# Editing a nanobody against a Paracoccaceae RNA-binding protein

The target, an RNA-binding protein from Paracoccaceae or possibly one domain of it: MAETPEPQALRLDKWLFHIRAFKTRGLAAARIEGGGVRVNGQPVRKPGRSIRPGDQITLSAKGQLRALRVIGLGVRRGPASEAQALYEDLDEG

The starting nanobody: QLQLVESGGGLVQAGGSMRLSCAASRNTGGLEIGWHRQAPGKQRELVAKILLFAPDYADSVKGRFTISRDNTKNTVYLQMNSLKVEDTAVYYCAAFSTREGATYWGQGTQVTVSS

In silico complex, binder last:
Amino acid sequence: MAETPEPQALRLDKWLFHIRAFKTRGLAAARIEGGGVRVNGQPVRKPGRSIRPGDQITLSAKGQLRALRVIGLGVRRGPASEAQALYEDLDEG
Amino acid sequence: QLQLVESGGGLVQAGGSMRLSCAASRNTGGLEIGWHRQAPGKQRELVAKILLFAPDYADSVKGRFTISRDNTKNTVYLQMNSLKVEDTAVYYCAAFSTREGATYWGQGTQVTVSS
Repeated sequence: MAETPEPQALRLDKWLFHIRAFKTRGLAAARIEGGGVRVNGQPVRKPGRSIRPGDQITLSAKGQLRALRVIGLGVRRGPASEAQALYEDLDEG
Repeated sequence: QLQLVESGGGLVQAGGSMRLSCAASRNTGGLEIGWHRQAPGKQRELVAKILLFAPDYADSVKGRFTISRDNTKNTVYLQMNSLKVEDTAVYYCAAFSTREGATYWGQGTQVTVSS
């Protein structure tokens, strides 16, 4: 292996579950399939879409929007402190 | 610094409803934010919390209380239905930020449920 390995990727539905955006992975998948998620500005309806650190995710649910940057992919759905480390809120703050 | 201000408390009869509001001084959409309560002589306990779109509730309030968030107004709400005398407490809004390593608390709002 002569080159630095490529960054890892994770399925969008699993990442949304890891960050605690939805209570279950199935709910995350349903939101994606229903058109509530954009990746880097593009609508995505495939829950298995690969995402990577640096991607921008826009979530739409219950009349509310959140724009997030992927910081980490995580290895599990952990507590809120672990979840909050995986994304950056892209609000004007 | 993050400031949280609760409102909406007061006196209500058992079986009644009340809605609490927690206004934040800045965007809390990426934070875990929730409601805790403390009755006289008891420890403060979690009532409900929400991170992004995922709420979680204490067993004692499931089905009666609903937490919601309006990020455009930097406000979190607690809708309390079917209130019981046991729900009497000071209700505090709290926000947890991993990035800042801190929990921010409001000053609390009194909820009194009379039988």

The site on the target combines a stretch from Ile19 to Lys23, strand residues including Leu59, Ala61 and Arg66, and a helical segment from Ala80 to Ala85 that leads into Tyr87 and Asp89. The nanobody meets it with all three of its binding loops, CDR1, CDR2 and CDR3. Residues are numbered sequentially along each chain, without an antibody numbering scheme.

All structures and binding effects here are computed, not measured. Each round makes one edit to the working design, meaning the best variant so far, and compares the two.

## Round 1: Ala54 to Val

Per the model, Ala54 to Val probably boosts affinity by a wide margin. In CDR2, alanine touches only the target's Phe22, whereas valine reaches Lys23 as well. Its extra methyl groups plausibly cover more of the aromatic ring and the lysine's hydrocarbon stem. The gain comes despite the loss of a backbone hydrogen bond between binder Phe53 and target Ala21. Val54 joins the working design.

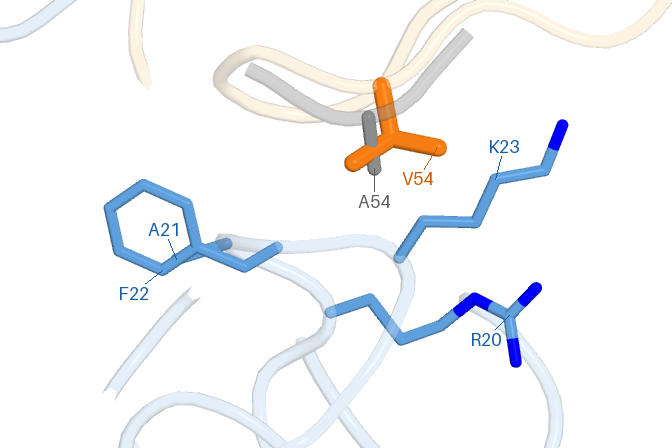
Ala54 to Val, with the old side chain in gray, the new one in orange, and target residues Arg20 to Lys23 in blue. Only one of the repeated predictions is pictured each time, with dashes for its possible hydrogen bonds; the text follows the consensus of the predictions, so the two can differ.

## Round 2: Phe53 to Met

If Phe53 is changed to Met, the nanobody is predicted to bind far worse. This CDR2 ring lies against the target's Leu59 and Ala61, while its backbone hydrogen-bonds to target Lys62. The methionine variant cannot be placed reliably, so its contacts are unknown. A flexible chain may be a poor substitute for a broad, rigid ring on this nonpolar patch. Phe53 stays.

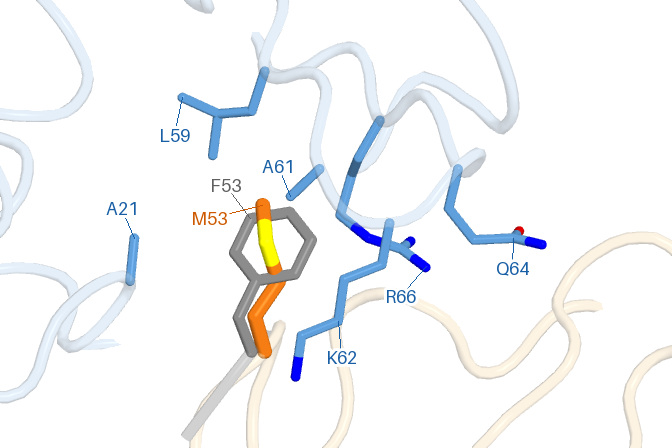
Phe53 to Met, shown with target Leu59, Ala61 and Lys62.

## Round 3: Arg99 to Leu

With Arg99 to Leu in place, the binder is expected to underperform the working design. From CDR3, arginine donates a hydrogen bond to the backbone of target Tyr87. Leucine's side chain has no donor and finds no lasting contact, which likely explains the decline. A new hydrogen bond from the binder's framework Asn71 to target Arg66 does not make up for it, and Arg99 is kept.

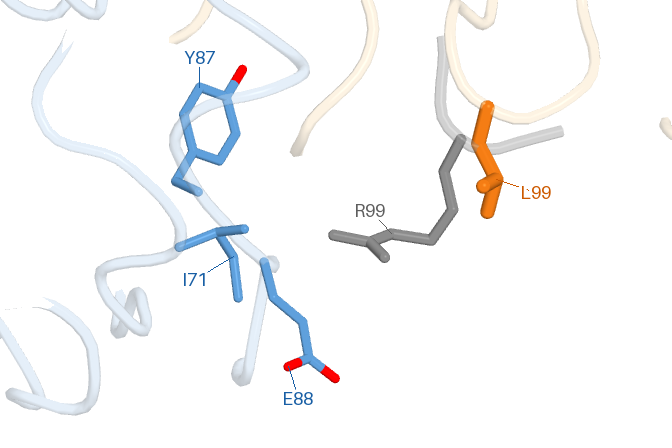
Arg99 to Leu near target Ile71, Tyr87 and Glu88.

## Round 4: Gly30 to Glu

For the Gly30 to Glu variant, modelled binding deteriorates sharply. Gly30, in CDR1, uses its backbone to hydrogen-bond with the target's Tyr87 and Asp89. With glutamate, no trustworthy arrangement of the complex emerges. A side chain may crowd this close approach, and a negative charge near Asp89 could add repulsion. The edit is dropped.

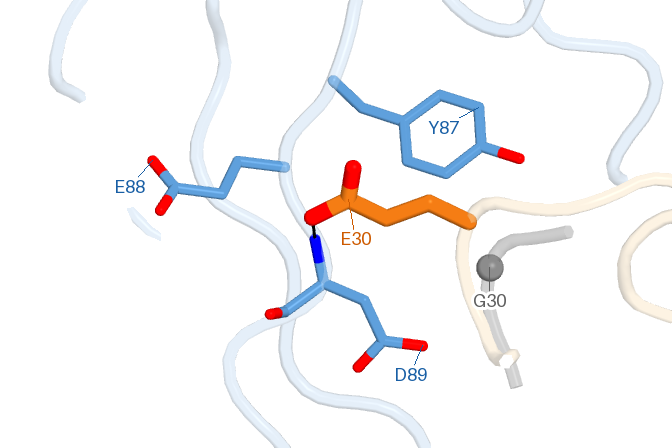
Gly30 to Glu beside target Tyr87, Glu88 and Asp89.

## Round 5: Val54 to Ile

With Val54 to Ile installed, the nanobody is predicted to be an inferior binder. Isoleucine keeps valine's contacts with target Phe22 and Lys23 and extends to Arg20 and Ala21, so the contacts alone do not explain the loss. Since valine beats both a smaller and a larger residue, the position seems to have a preferred size. Val54 remains.

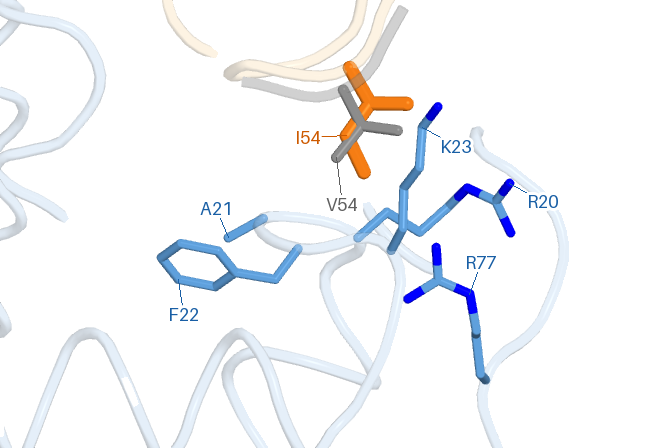
Val54 to Ile with target Arg20, Ala21, Phe22 and Lys23.

## Round 6: Phe53 to Leu

The model suggests that Phe53 to Leu greatly lowers affinity. Phenylalanine covers the target's Leu59 and Ala61, but the leucine variant has no well-defined placement. Leucine and methionine are both hydrophobic and both fall far short, which suggests that this patch calls for the size and flat shape of the ring. The working design is unchanged.

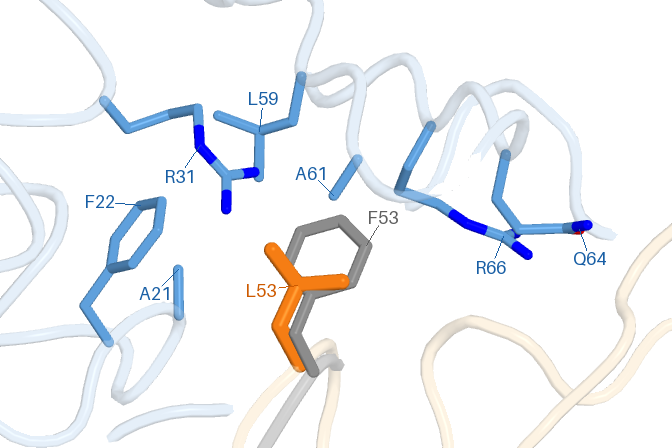
Phe53 to Leu among target Ala21, Leu59, Ala61 and Arg66.

## Round 7: Glu32 to Asp

If Glu32 is changed to Asp, the binder is expected to hold the target much more weakly. Glutamate in CDR1 only grazes the target's Ala80 and Gln84. Aspartate rests against Ala80, and binder Asn71 gains a hydrogen bond to target Gln64. These contacts do not account for so large a drop. Because the charge is the same, side-chain length may be what matters. Glu32 is retained.

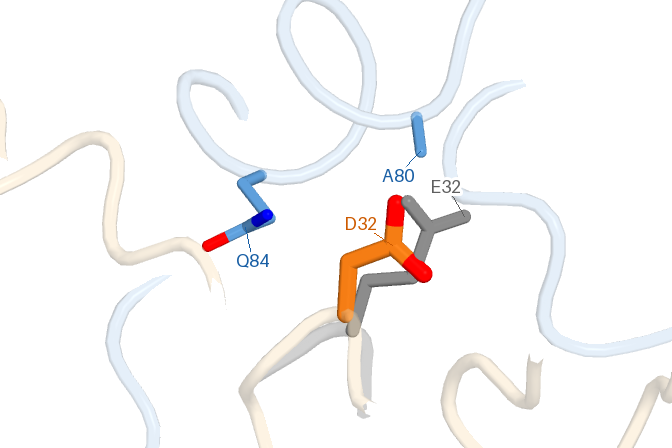
Glu32 to Asp next to target Ala80 and Gln84.

## Round 8: Leu31 to Ser

With Leu31 to Ser in place, predicted binding falls below that of the working design. This CDR1 leucine makes only glancing contact with target Gln84. Serine forms a hydrogen bond to target Glu92, and binder Leu51 now touches Gln84.

However, the binder's Phe96 and Thr98 lose their backbone hydrogen bonds to Gln84, and Thr98 also loses its bond to target Ser81. Leucine may therefore help hold CDR3 against the helix, a reminder to look beyond the edited residue. Leu31 stays.

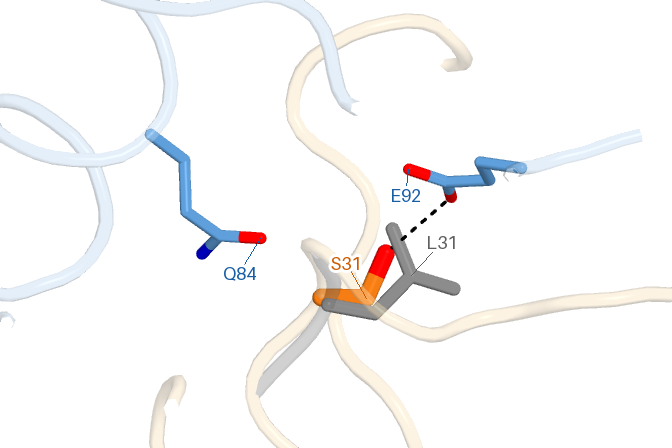
Leu31 to Ser with target Gln84 and Glu92.

## Round 9: Leu51 to Phe

For the Leu51 to Phe variant, computed binding weakens greatly. Leu51 in CDR2 touches both Arg20 and Ala80 of the target, bridging two parts of the site. The model cannot settle on a complex with phenylalanine there. The ring is possibly too bulky for a space that suits leucine, and the edit is set aside.

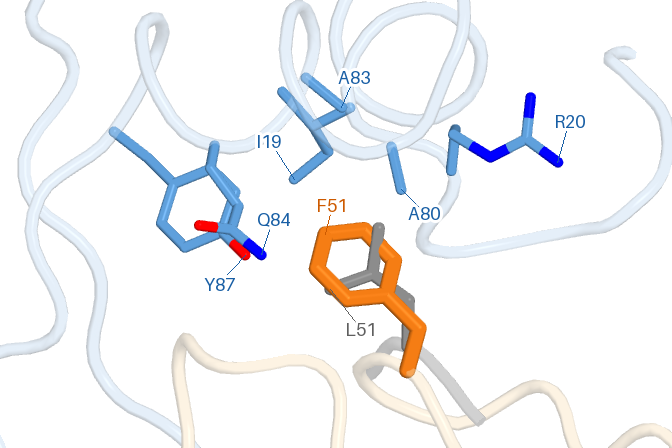
Leu51 to Phe among target Arg20, Ala80, Ala83 and Gln84.

## Round 10: Leu52 to Gln

With Leu52 to Gln installed, the design is expected to be a far poorer binder. Leu52, also in CDR2, nestles against the target's Ile19, Ala21 and Tyr87. Glutamine leaves the binding geometry uncertain. Its amide would presumably have to shed water on this largely nonpolar surface without finding good hydrogen-bond partners in return. Leu52 is kept.

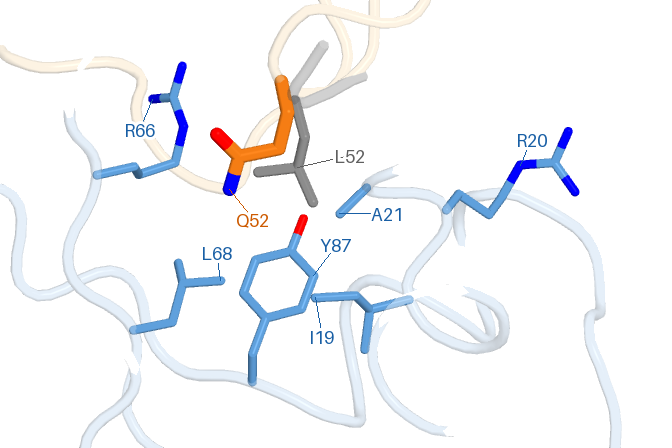
Leu52 to Gln, laid onto the earlier design's pose, with target Ile19, Ala21 and Tyr87.

## Round 11: Gly30 to Ala

Per the model, Gly30 to Ala probably lowers affinity. Alanine touches the target's Tyr87 and Asp89 and keeps the backbone hydrogen bond to Tyr87, but loses the one to Asp89. Contacts around target Arg66 shift too: binder Asn27 gains a hydrogen bond to it and Asn71 touches it, while binder Gly29 loses its backbone bond and the like-charged binder Arg69 is no longer close.

Taken with the glutamate result, this suggests that even a methyl group disturbs how the loop sits. Gly30 remains.

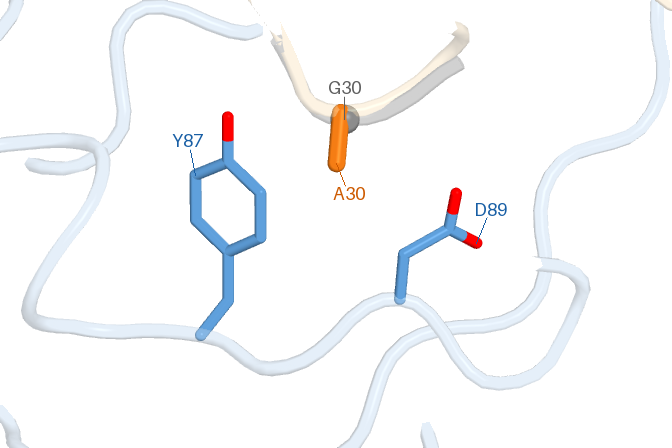
Gly30 to Ala beside target Tyr87 and Asp89.

## Round 12: Thr98 to Ala

If Thr98 is changed to Ala, the nanobody is predicted to bind better. In CDR3, threonine hydrogen-bonds to the backbone of target Ser81. Alanine gives up that bond but lies against Ser81, and it preserves both the contact and the backbone hydrogen bond with target Gln84. Threonine's branched, polar side chain may cost more to fit against the helix than its hydrogen bond repays. Ala98 enters the working design alongside Val54.

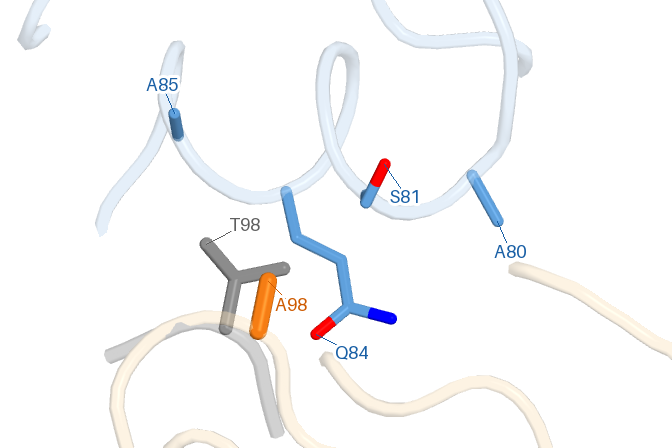
Thr98 to Ala with target Ala80, Ser81, Gln84 and Ala85.

## Round 13: Phe96 to Thr

With Phe96 to Thr in place, the binder trails the working design by a long way in predicted affinity. Either residue at this CDR3 position makes a backbone hydrogen bond to target Gln84, but only phenylalanine leans on target Ser81. Losing the ring's broad surface is the likely cause, though the ring might also support the loop's shape. Phe96 stays.

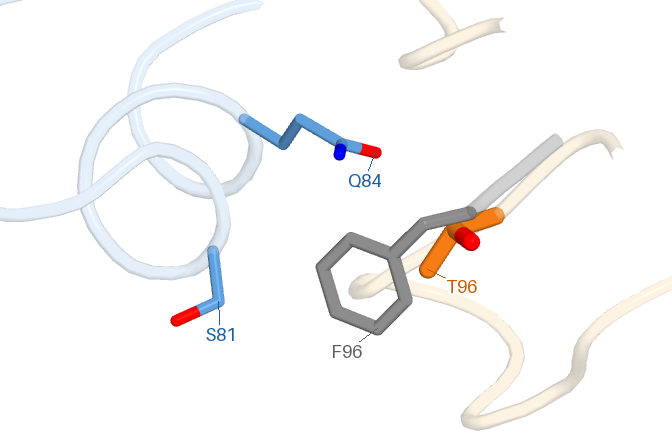
Phe96 to Thr near target Ser81 and Gln84.

## Round 14: Leu52 to Lys

For the Leu52 to Lys variant, binding is predicted to deteriorate severely. In the working design, leucine contacts the target's Ile19, Ala21, Arg66 and Tyr87. The lysine variant yields no dependable structure of the complex, but it would bring a positive charge onto a nonpolar patch beside an arginine. As with glutamine, the simplest reading is that the position needs a hydrophobic residue. The edit is dropped.

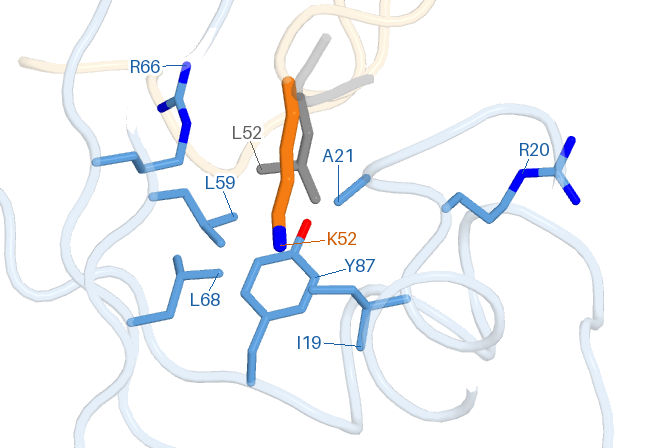
Leu52 to Lys, laid onto the earlier design's pose, with target Ile19, Ala21, Arg66 and Tyr87.

## Round 15: Ala98 to Met

With Ala98 to Met installed, the nanobody is expected to be a roughly equivalent binder. Methionine retains alanine's interactions with target Ser81 and Gln84 and adds Ala85. Binder Phe96 now rests on Gln84, and binder Asn27 and Arg99 gain hydrogen bonds to the target backbone at Asp91 and Ala85, respectively.

The added contacts bring no clear benefit, perhaps because ordering a flexible chain has its own cost. Since a long residue fits, threonine's drawback was probably branching or polarity rather than size. Ala98 is retained.

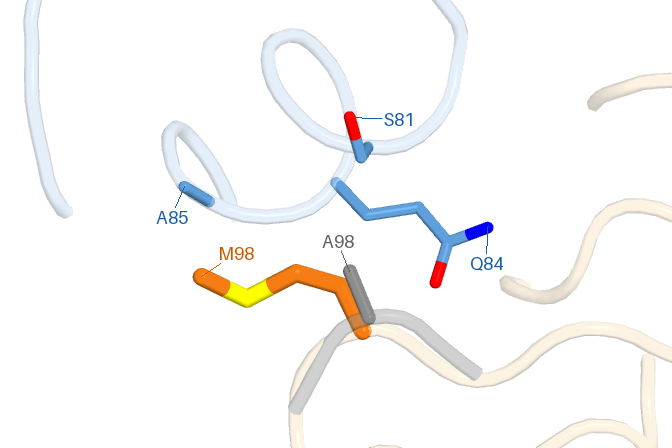
Ala98 to Met alongside target Ser81, Gln84 and Ala85.

## Round 16: Asn27 to Tyr

According to the model, Asn27 to Tyr probably reduces affinity. This CDR1 asparagine hydrogen-bonds to target Asp89 and touches Asp91. Tyrosine also bonds to Asp89 and spreads across the target's Asp89, Asp91 and Glu92, while binder Phe53 gains contact with target Arg66. No lost contact explains the result, although an acidic stretch may be better left in water than covered by a ring. Asn27 is kept.

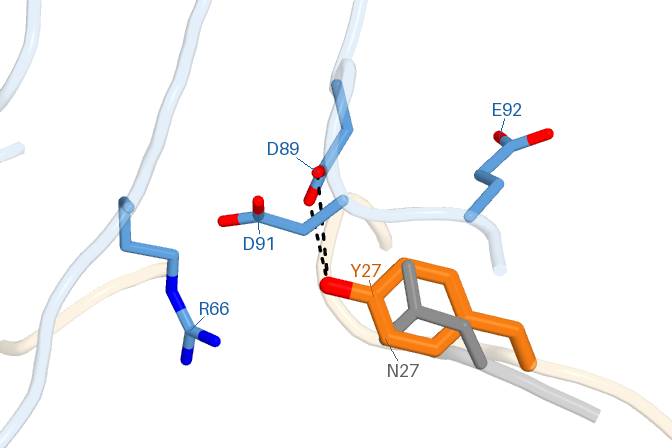
Asn27 to Tyr with target Arg66, Asp89, Asp91 and Glu92.

## Round 17: Leu51 to Tyr

If Leu51 is changed to Tyr, the nanobody is predicted to bind far worse. Leucine fits against the target's Arg20 and Ala80, whereas the tyrosine variant cannot be positioned with any certainty. Phenylalanine fares similarly, so the bulk of the ring is a likelier cause than the hydroxyl group. Leu51 stays.

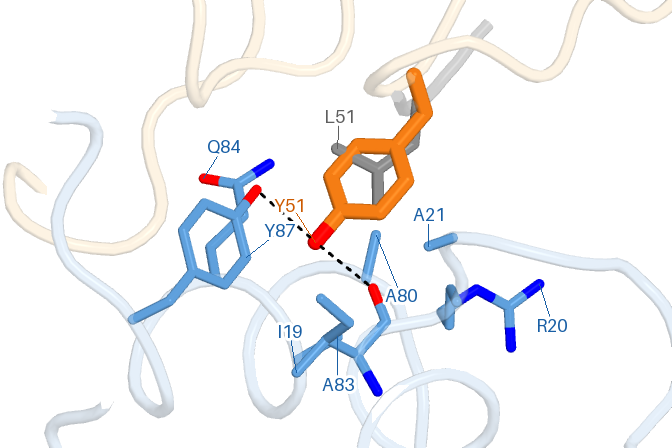
Leu51 to Tyr among target Arg20, Ala80, Gln84 and Tyr87.

## The final design and what the target favors

The best design in the series: QLQLVESGGGLVQAGGSMRLSCAASRNTGGLEIGWHRQAPGKQRELVAKILLFVPDYADSVKGRFTISRDNTKNTVYLQMNSLKVEDTAVYYCAAFSAREGATYWGQGTQVTVSS

It carries Ala54 to Val and Thr98 to Ala, and its predicted binding is far better than that of the starting nanobody. Confidence in its modelled interface is moderate.

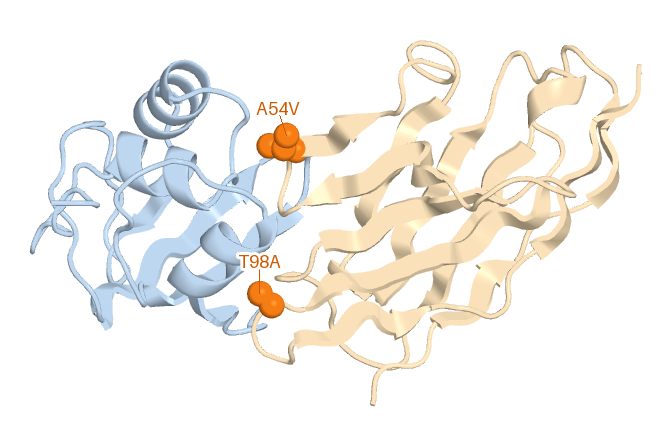
The whole final complex, with the target in pale blue, the binder in pale orange, and the Val54 and Ala98 side chains as orange spheres.

The predictions favor a closely fitted hydrophobic CDR2. That means leucine at binder position 51 against target Arg20 and Ala80, leucine at 52 against Ile19, Ala21 and Tyr87, phenylalanine at 53 over Leu59 and Ala61, and valine at 54 beside Phe22 and Lys23. They disfavor aromatic rings at 51, polar or charged residues at 52, and aliphatic replacements at 53. At 54, alanine appears too small and isoleucine too large.

Along the target's helix at Ser81 and Gln84, the predictions prefer the binder's Phe96 ring and a nonpolar residue at 98, where alanine suffices and methionine does about as well. Threonine is a poorer choice at both positions. Binder Arg99, which can hydrogen-bond to the backbone of target Tyr87, is preferred over leucine.

In CDR1, they favor glycine at 30 for backbone bonds to target Tyr87 and Asp89, and a compact, polar asparagine at 27. Leu31 and Glu32 are worth keeping despite their light contact with the target, since shortening either weakens predicted binding. Across this site, the predictions reward side chains of suitable shape and polarity more consistently than side chains that simply touch more of the target.